Substitutions in a minibinder against a response regulator receiver protein

A phenylalanine on a loop, with an arginine and a tyrosine from another loop, marks the binding site on this target, a response regulator receiver protein from Pirellulales. The binder has 81 residues. All structures and outcomes here come from computation, and none was measured in an experiment.

Target sequence: MRGWFVVTKRVLDIGNCGPDHYAIRQMLLRQFGAEVEQAHELSDALEILGKAKFDLVLINRKLDIDYSDGMDVLAHLKGDARYRDLPMMLITNFAEHEAAAIAAGAVPGFGKRTLYDDLTVTRLSQFLAS

Starting binder: MIEIEELEERIYKFFEEFYEYNGRFYEKLKKKGKKIAEFKKNNLLFAIYEYKGKKFAVIYNIERGYAMVMELEEFERYLKQ

Structure prediction before any mutation:
Amino acid sequence: MRGWFVVTKRVLDIGNCGPDHYAIRQMLLRQFGAEVEQAHELSDALEILGKAKFDLVLINRKLDIDYSDGMDVLAHLKGDARYRDLPMMLITNFAEHEAAAIAAGAVPGFGKRTLYDDLTVTRLSQFLAS
Amino acid sequence: MIEIEELEERIYKFFEEFYEYNGRFYEKLKKKGKKIAEFKKNNLLFAIYEYKGKKFAVIYNIERGYAMVMELEEFERYLKQ
């Protein structure tokens, strides 16, 4: 019984559609007891980041609101001294986009197809386990 | 160049392997975009929309109510792999 009552981790989920956000939130709650907040784009993400501390940021490859590139959100946040050291994952099933995100400073992430994979839980535990 | 039956199988396989949902953008495409092609077979609706000077492929699973959206050029590139 470790980590359940020590520190609640917080995750910001940027740009996923409602169903994907819900699935991600439920998985993170079940696996880590983490709290998840939703943003839809850079502007509301920055507002949310300014109000609380987060342990991980998830960024959809193509933002659901307007199909803009999640890589631009990643680049903007990594260029911000306040958030440069905050772990960030690009959410995609495409290996080439994950590789590009890692080259841009993200950590290895996951996609919808791998949401429940042991590897996904292992990758997330580096940041969300207590 | 790709037969219709072969194209359908590859679209189905692509949907199962690589899908990324963009439901809000799909609703925007339906309301404000121009549908320029549509093909329905079984539980899949394939459509092409033009919006703000770009073309988007949509794969919609009618039974499950999910939509994948991708820029047409990127979709064609993955489909040819």

Every substitution is in the binder. Each variant is built from, and compared with, the best design so far.

1. Q: Binder Glu71, on strand 4, touches target Tyr67 and bonds to it through the backbone. Binder Tyr78, on helix 3, rests on target Phe94 and hydrogen-bonds to target Glu96. Is p.Glu71Arg with p.Tyr78Ile a predicted upgrade for binding? A: No, it's a large downgrade. No reliable bound arrangement emerges. Arginine may be repelled by nearby target Lys62, and isoleucine offers neither a ring nor a polar group, but either could be responsible.

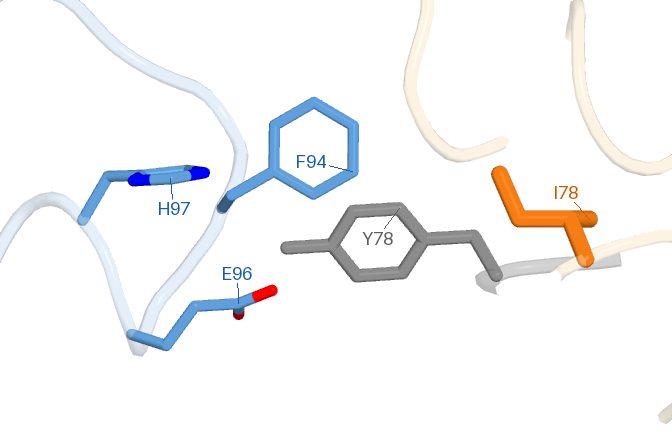
p.Tyr78Ile is shown by target Phe94, Glu96 and His97, with the old side chain gray, the new one orange and target residues blue. Only one of the repeated predictions is pictured each time, with dashes for its possible hydrogen bonds; a bond that most other predictions lack is treated as absent in the text.

2. Q: Binder loop residue Tyr21 only grazes target Cys17, Asp20, Asn60 and Asp64. Binder Phe25, on helix 2, pairs backbones with target Asp64 and lies against target Asp66 and Tyr67. Does p.Tyr21Arg with p.Phe25Asn raise, lower or preserve predicted binding? A: It lowers it sharply. The model cannot place the binder with confidence. Asparagine probably covers too little of target Tyr67, though arginine may share the blame.

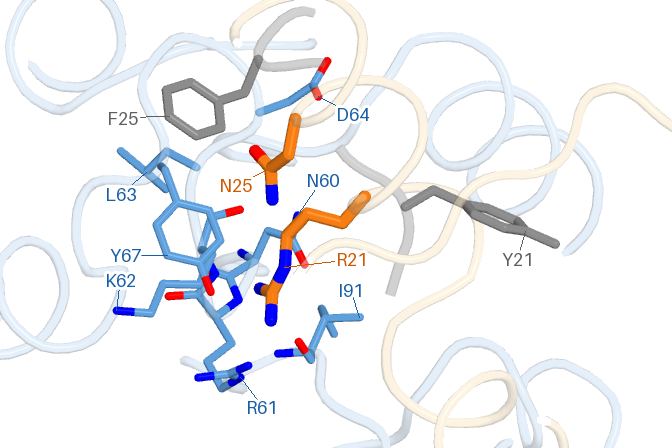
p.Tyr21Arg and p.Phe25Asn are laid onto the earlier design's pose, near target Asn60, Asp64 and Tyr67.

3. Q: Binder Phe18, on helix 1, leans on target Phe94. Binder loop residue Glu20 forms a salt bridge with target Arg61 and hydrogen-bonds to target Thr92 and the Asn93 backbone. Is the p.Phe18Ile, p.Glu20Gln variant predicted to bind more tightly or more loosely? A: More loosely. Ile18 still reaches target Phe94, but Gln20 merely brushes target Arg61 and Lys62. Losing the charge plausibly undoes this polar network.

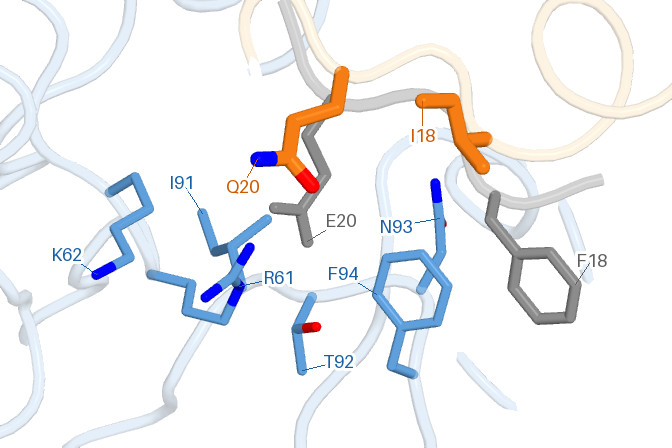
p.Glu20Gln and p.Phe18Ile are shown with target Arg61, Thr92, Asn93 and Phe94.

4. Q: Binder Phe18 again starts against target Phe94, and binder Glu20 against target Arg61, Thr92 and Asn93. Is predicted binding lower or higher after p.Phe18Arg with p.Glu20Asp? A: Lower. The complex is too uncertain to read contacts from. Aspartate keeps the charge but may fall short of its partners, while arginine brings positive charge toward an already basic region.

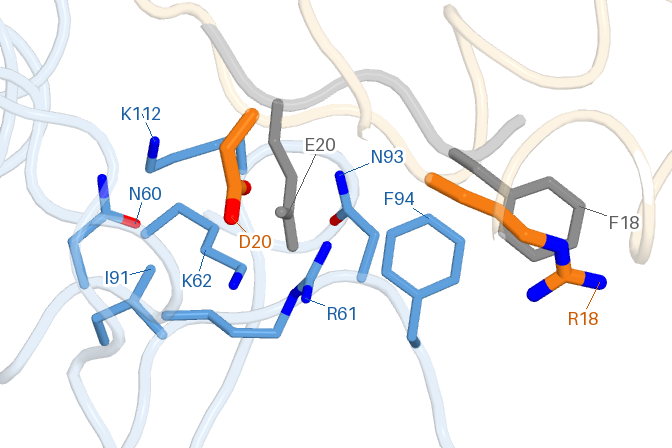
p.Glu20Asp and p.Phe18Arg are shown near target Arg61, Asn93, Phe94 and Lys112.

5. Q: Binder Met70, on strand 4, contacts target Phe94. Binder Glu74, on helix 3, pairs with target Arg61 and hydrogen-bonds to target His97, close to the like charge of target Glu96. Is p.Met70Trp with p.Glu74Tyr a predicted upgrade? A: No, it's a sideways move, and it is not kept. Both new rings meet target Phe94, and Tyr74 still bonds to target His97. Added packing and relief of repulsion may offset the lost salt bridge and the hydrogen bonds that binder Glu20 gives up.

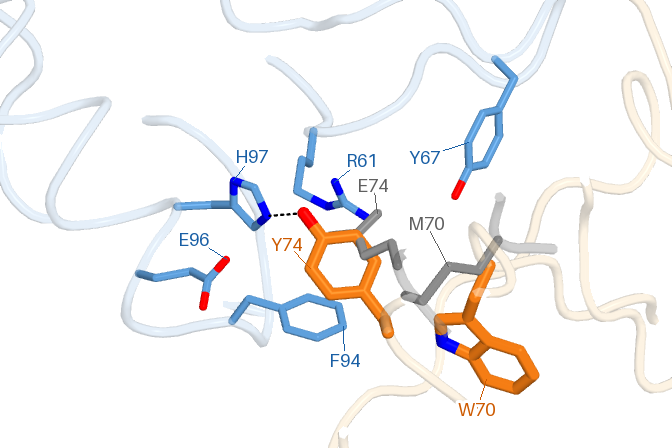
p.Glu74Tyr and p.Met70Trp are shown with target Arg61, Phe94, Glu96 and His97.

6. Q: Binder Phe25 and binder Phe56, on strand 3, both press against target Tyr67. Does p.Phe25Leu with p.Phe56Tyr raise, lower or preserve predicted binding? A: It lowers it greatly. No dependable docking results. Leucine is hydrophobic but lacks a flat face, and the added hydroxyl at binder position 56 may crowd a snug cluster. The two effects cannot be separated.

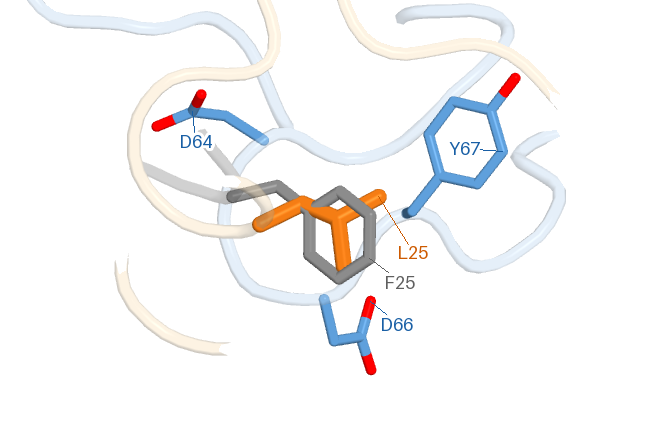
p.Phe25Leu is shown beside target Asp64, Asp66 and Tyr67.

7. Q: Binder Tyr21 makes only glancing contacts, and binder Gly23, at the start of helix 2, has a backbone hydrogen bond to target Asp64. Relative to the best design so far, is the p.Tyr21His, p.Gly23Pro variant a tighter or looser binder in the model? A: Much tighter, and both substitutions carry forward. His21 hydrogen-bonds to target Asp20, and Pro23 nestles against target Cys17 and Asp64. The smaller polar ring seems to suit the aspartate, while proline may stiffen the helix start, despite lacking a backbone hydrogen to donate.

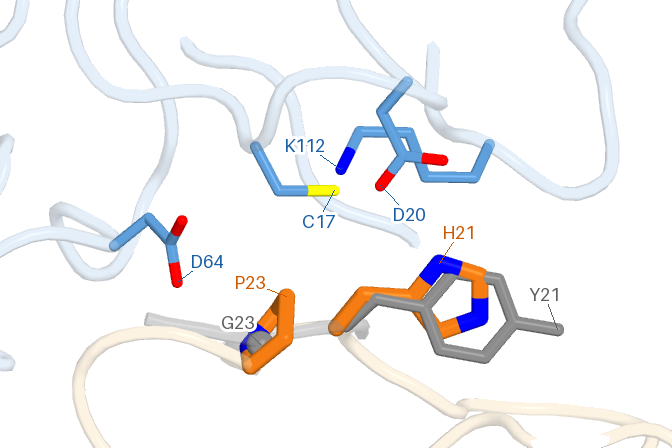
p.Tyr21His and p.Gly23Pro are shown with target Cys17, Asp20, Asp64 and Lys112.

8. Q: Binder Phe18 now sits against target Asn93 and Phe94, and binder Glu71 bonds through its backbone to target Tyr67. Is predicted binding lower or higher after p.Phe18Tyr with p.Glu71Asp? A: Higher, and both are kept. Tyr18 and Asp71 hold the same contacts as before, while binder Val69 slips off target Tyr67. Both substitutions conserve the chemistry, and the contacts do not explain the gain.

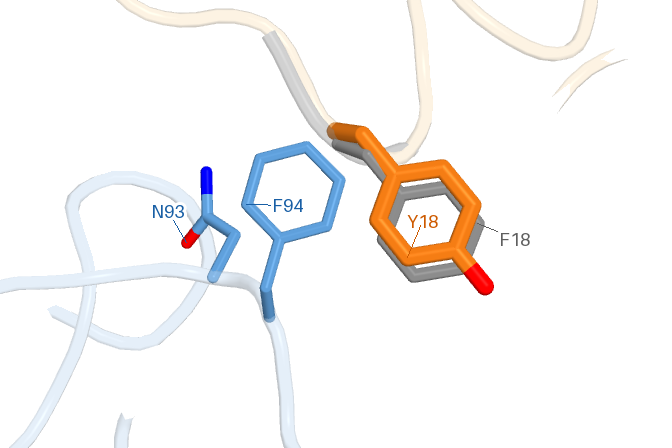
p.Phe18Tyr is shown next to target Asn93 and Phe94.

9. Q: Binder His21 hydrogen-bonds to target Asp20, and binder Pro23 touches target Cys17 and Asp64. Is p.His21Lys with p.Pro23Tyr a predicted upgrade? A: No, it's a steep downgrade. The binder finds no convincing position. Lysine could in principle pair with aspartate, but like arginine earlier it may be too long and flexible here. Tyrosine also removes proline's constraint on the backbone.

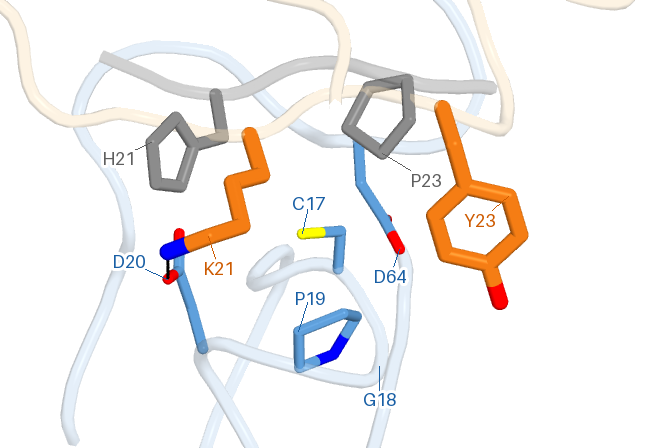
p.His21Lys and p.Pro23Tyr are shown near target Cys17, Asp20 and Asp64.

10. Q: Binder Phe14, on helix 1, and binder Tyr78 both contact target Phe94, and the latter also bonds to target Glu96. Does p.Phe14Met with p.Tyr78Phe raise, lower or preserve predicted binding? A: It lowers it heavily. Neither new side chain holds a lasting contact, and binder Arg77 loses its salt bridge to target Glu96. Stripping a ring from one position and a hydroxyl from the other probably loosens the enclosure around target Phe94.

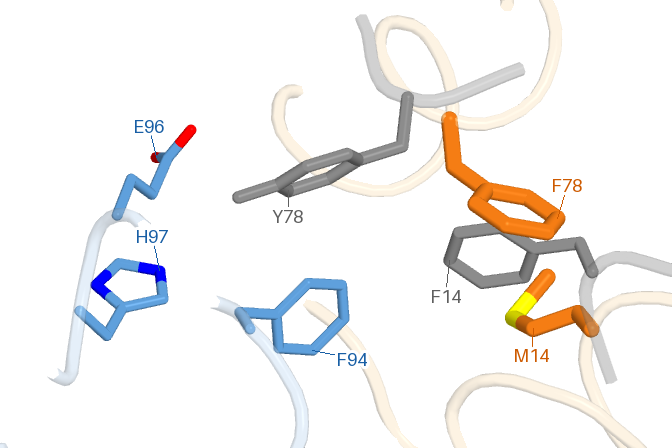
p.Tyr78Phe and p.Phe14Met are shown with target Phe94, Glu96 and His97.

11. Q: Binder Pro23 lies against target Cys17 and Asp64, and binder Arg77, on helix 3, pairs with target Glu96. Is the p.Pro23Tyr, p.Arg77Lys variant predicted to be tighter or looser? A: Looser. Lys77 keeps the salt bridge, and Tyr23 touches target Cys17 and bonds through its backbone to target Asp64. With contacts largely retained, lost rigidity is a plausible cause. The heavier loss in variant 9, which shares Tyr23, suggests that Lys21 did harm of its own.

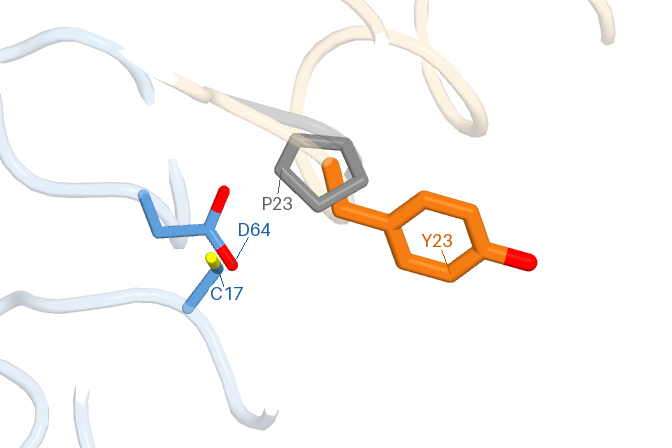
p.Pro23Tyr is shown beside target Cys17 and Asp64.

12. Q: Binder Met70 and Tyr78 both touch target Phe94, with the tyrosine also bonded to target Glu96. Is predicted binding lower or higher after p.Met70Ile with p.Tyr78His? A: Higher, and both carry forward. His78 stays on target Phe94, Ile70 only skims target Tyr67, and binder Val69 returns to that tyrosine. Target Glu96 loses its bonds to binder positions 77 and 78, so the contacts explain little. Isoleucine may favor the strand, and a polar ring may suit position 78.

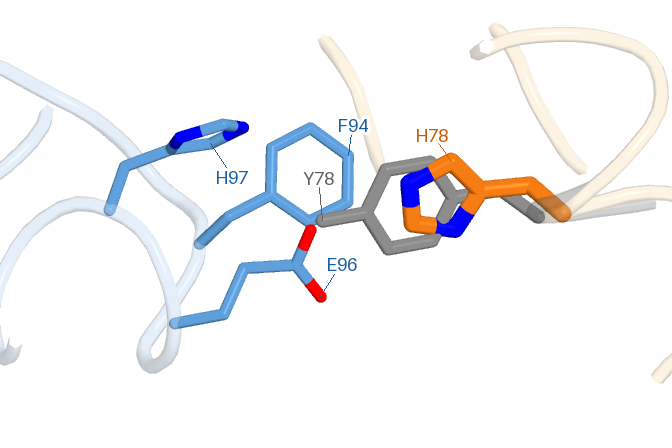
p.Tyr78His is shown with target Phe94, Glu96 and His97.

13. Q: On binder helix 1, Phe14 rests on target Phe94, while Glu17 hardly reaches target Asn93 and Arg113. Is p.Phe14Arg with p.Glu17Gly a predicted upgrade? A: No, it's a major downgrade. Neither new residue keeps a stable contact, and binder Tyr19 lets go of target Asn93, Lys112 and Arg113. As with methionine, the missing ring at position 14 is a likely cause, and glycine may also weaken the helix.

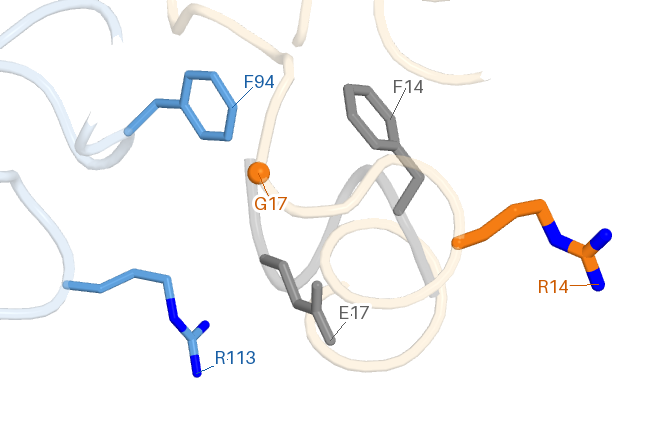
p.Glu17Gly and p.Phe14Arg are shown near target Phe94 and Arg113.

14. Q: Binder Glu20 bonds to target Arg61, Thr92 and Asn93, and binder Val69, on strand 4, touches target Tyr67. Does p.Glu20Leu with p.Val69Thr raise, lower or preserve predicted binding? A: It lowers it drastically. The model gives no trustworthy complex. Leucine can make none of glutamate's side-chain bonds, and threonine puts a hydroxyl into a hydrophobic contact, so both may contribute.

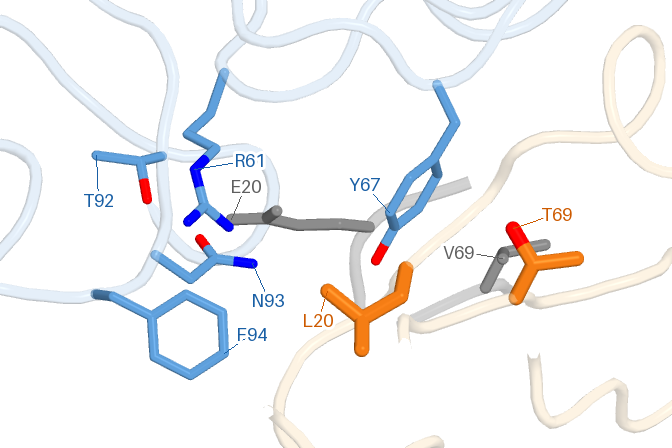
p.Glu20Leu and p.Val69Thr are shown with target Arg61, Tyr67, Thr92 and Asn93.

15. Q: Binder Lys28, on helix 2, hydrogen-bonds to the backbone of target Ile65, and binder Val69 meets target Tyr67. Is the p.Lys28Arg, p.Val69Phe variant predicted to be tighter or looser? A: Far looser. Arg28 makes no consistent contact. Phe69 still meets target Tyr67, but binder Tyr19 leaves target Lys112 and Arg113. The bulkier ring may shift the binder, adding to the cost of the lost hydrogen bond.

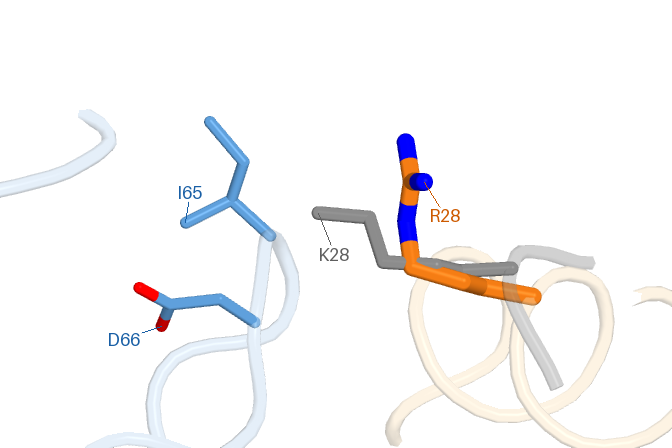
p.Lys28Arg is shown beside target Ile65 and Asp66.

16. Q: Binder Glu20 links target Arg61, Thr92 and Asn93, while binder Phe25 lies along target Asp64, Asp66 and Tyr67. Is predicted binding lower or higher after p.Glu20His with p.Phe25Asn? A: Much lower. The binder's placement is unresolved. Histidine lacks the negative charge and asparagine the ring, so two likely anchors probably go at once.

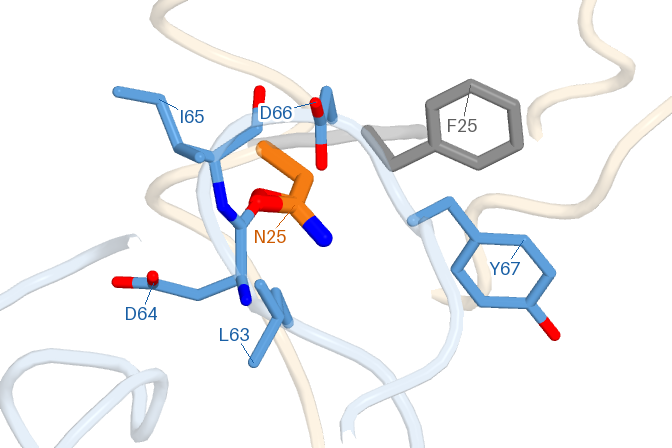
p.Phe25Asn is shown near target Asp64, Asp66 and Tyr67.

The best design overall is variant 12, which has a confidently modelled interface and is predicted to bind far better than the start. It carries p.Phe18Tyr, p.Tyr21His, p.Gly23Pro, p.Met70Ile, p.Glu71Asp and p.Tyr78His. In this complex, binder Tyr18 also hydrogen-bonds to target Arg61.

Final binder: MIEIEELEERIYKFFEEYYEHNPRFYEKLKKKGKKIAEFKKNNLLFAIYEYKGKKFAVIYNIERGYAMVIDLEEFERHLKQ

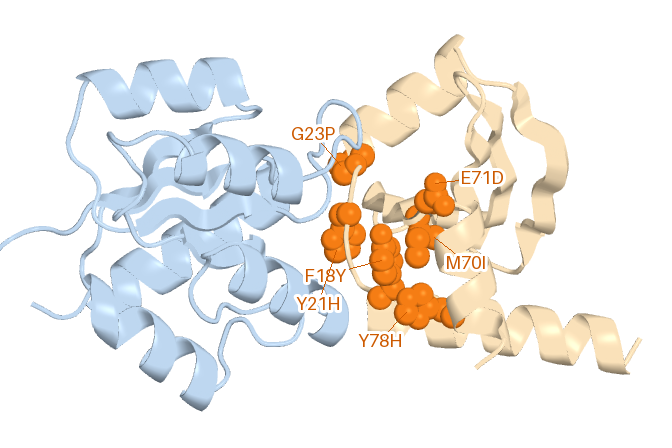
The final complex shows the target in pale blue and the binder in pale orange, with side chains that differ from the start as orange spheres.

What does this target want? Since substitutions came in pairs, preferences at single positions are inferences. The predictions favor rings around target Phe94: phenylalanine at binder position 14, tyrosine at 18 and histidine at 78. For target Tyr67, they favor binder Phe25, Phe56 and the compact Val69, with Asp71 providing a backbone bond. Among polar contacts, they favor binder Glu20 for target Arg61, Thr92 and Asn93, binder His21 for target Asp20, and binder Lys28 for the target Ile65 backbone. A rigid binder Pro23 suits target Cys17 and Asp64, while binder positions 70 and 74 look more tolerant.

The predictions argue against replacing binder Glu20, even with aspartate or glutamine, and against removing the rings at binder positions 14, 18 and 25. They also disfavor long basic side chains at binder position 21 and bulky ones at 23 and 69.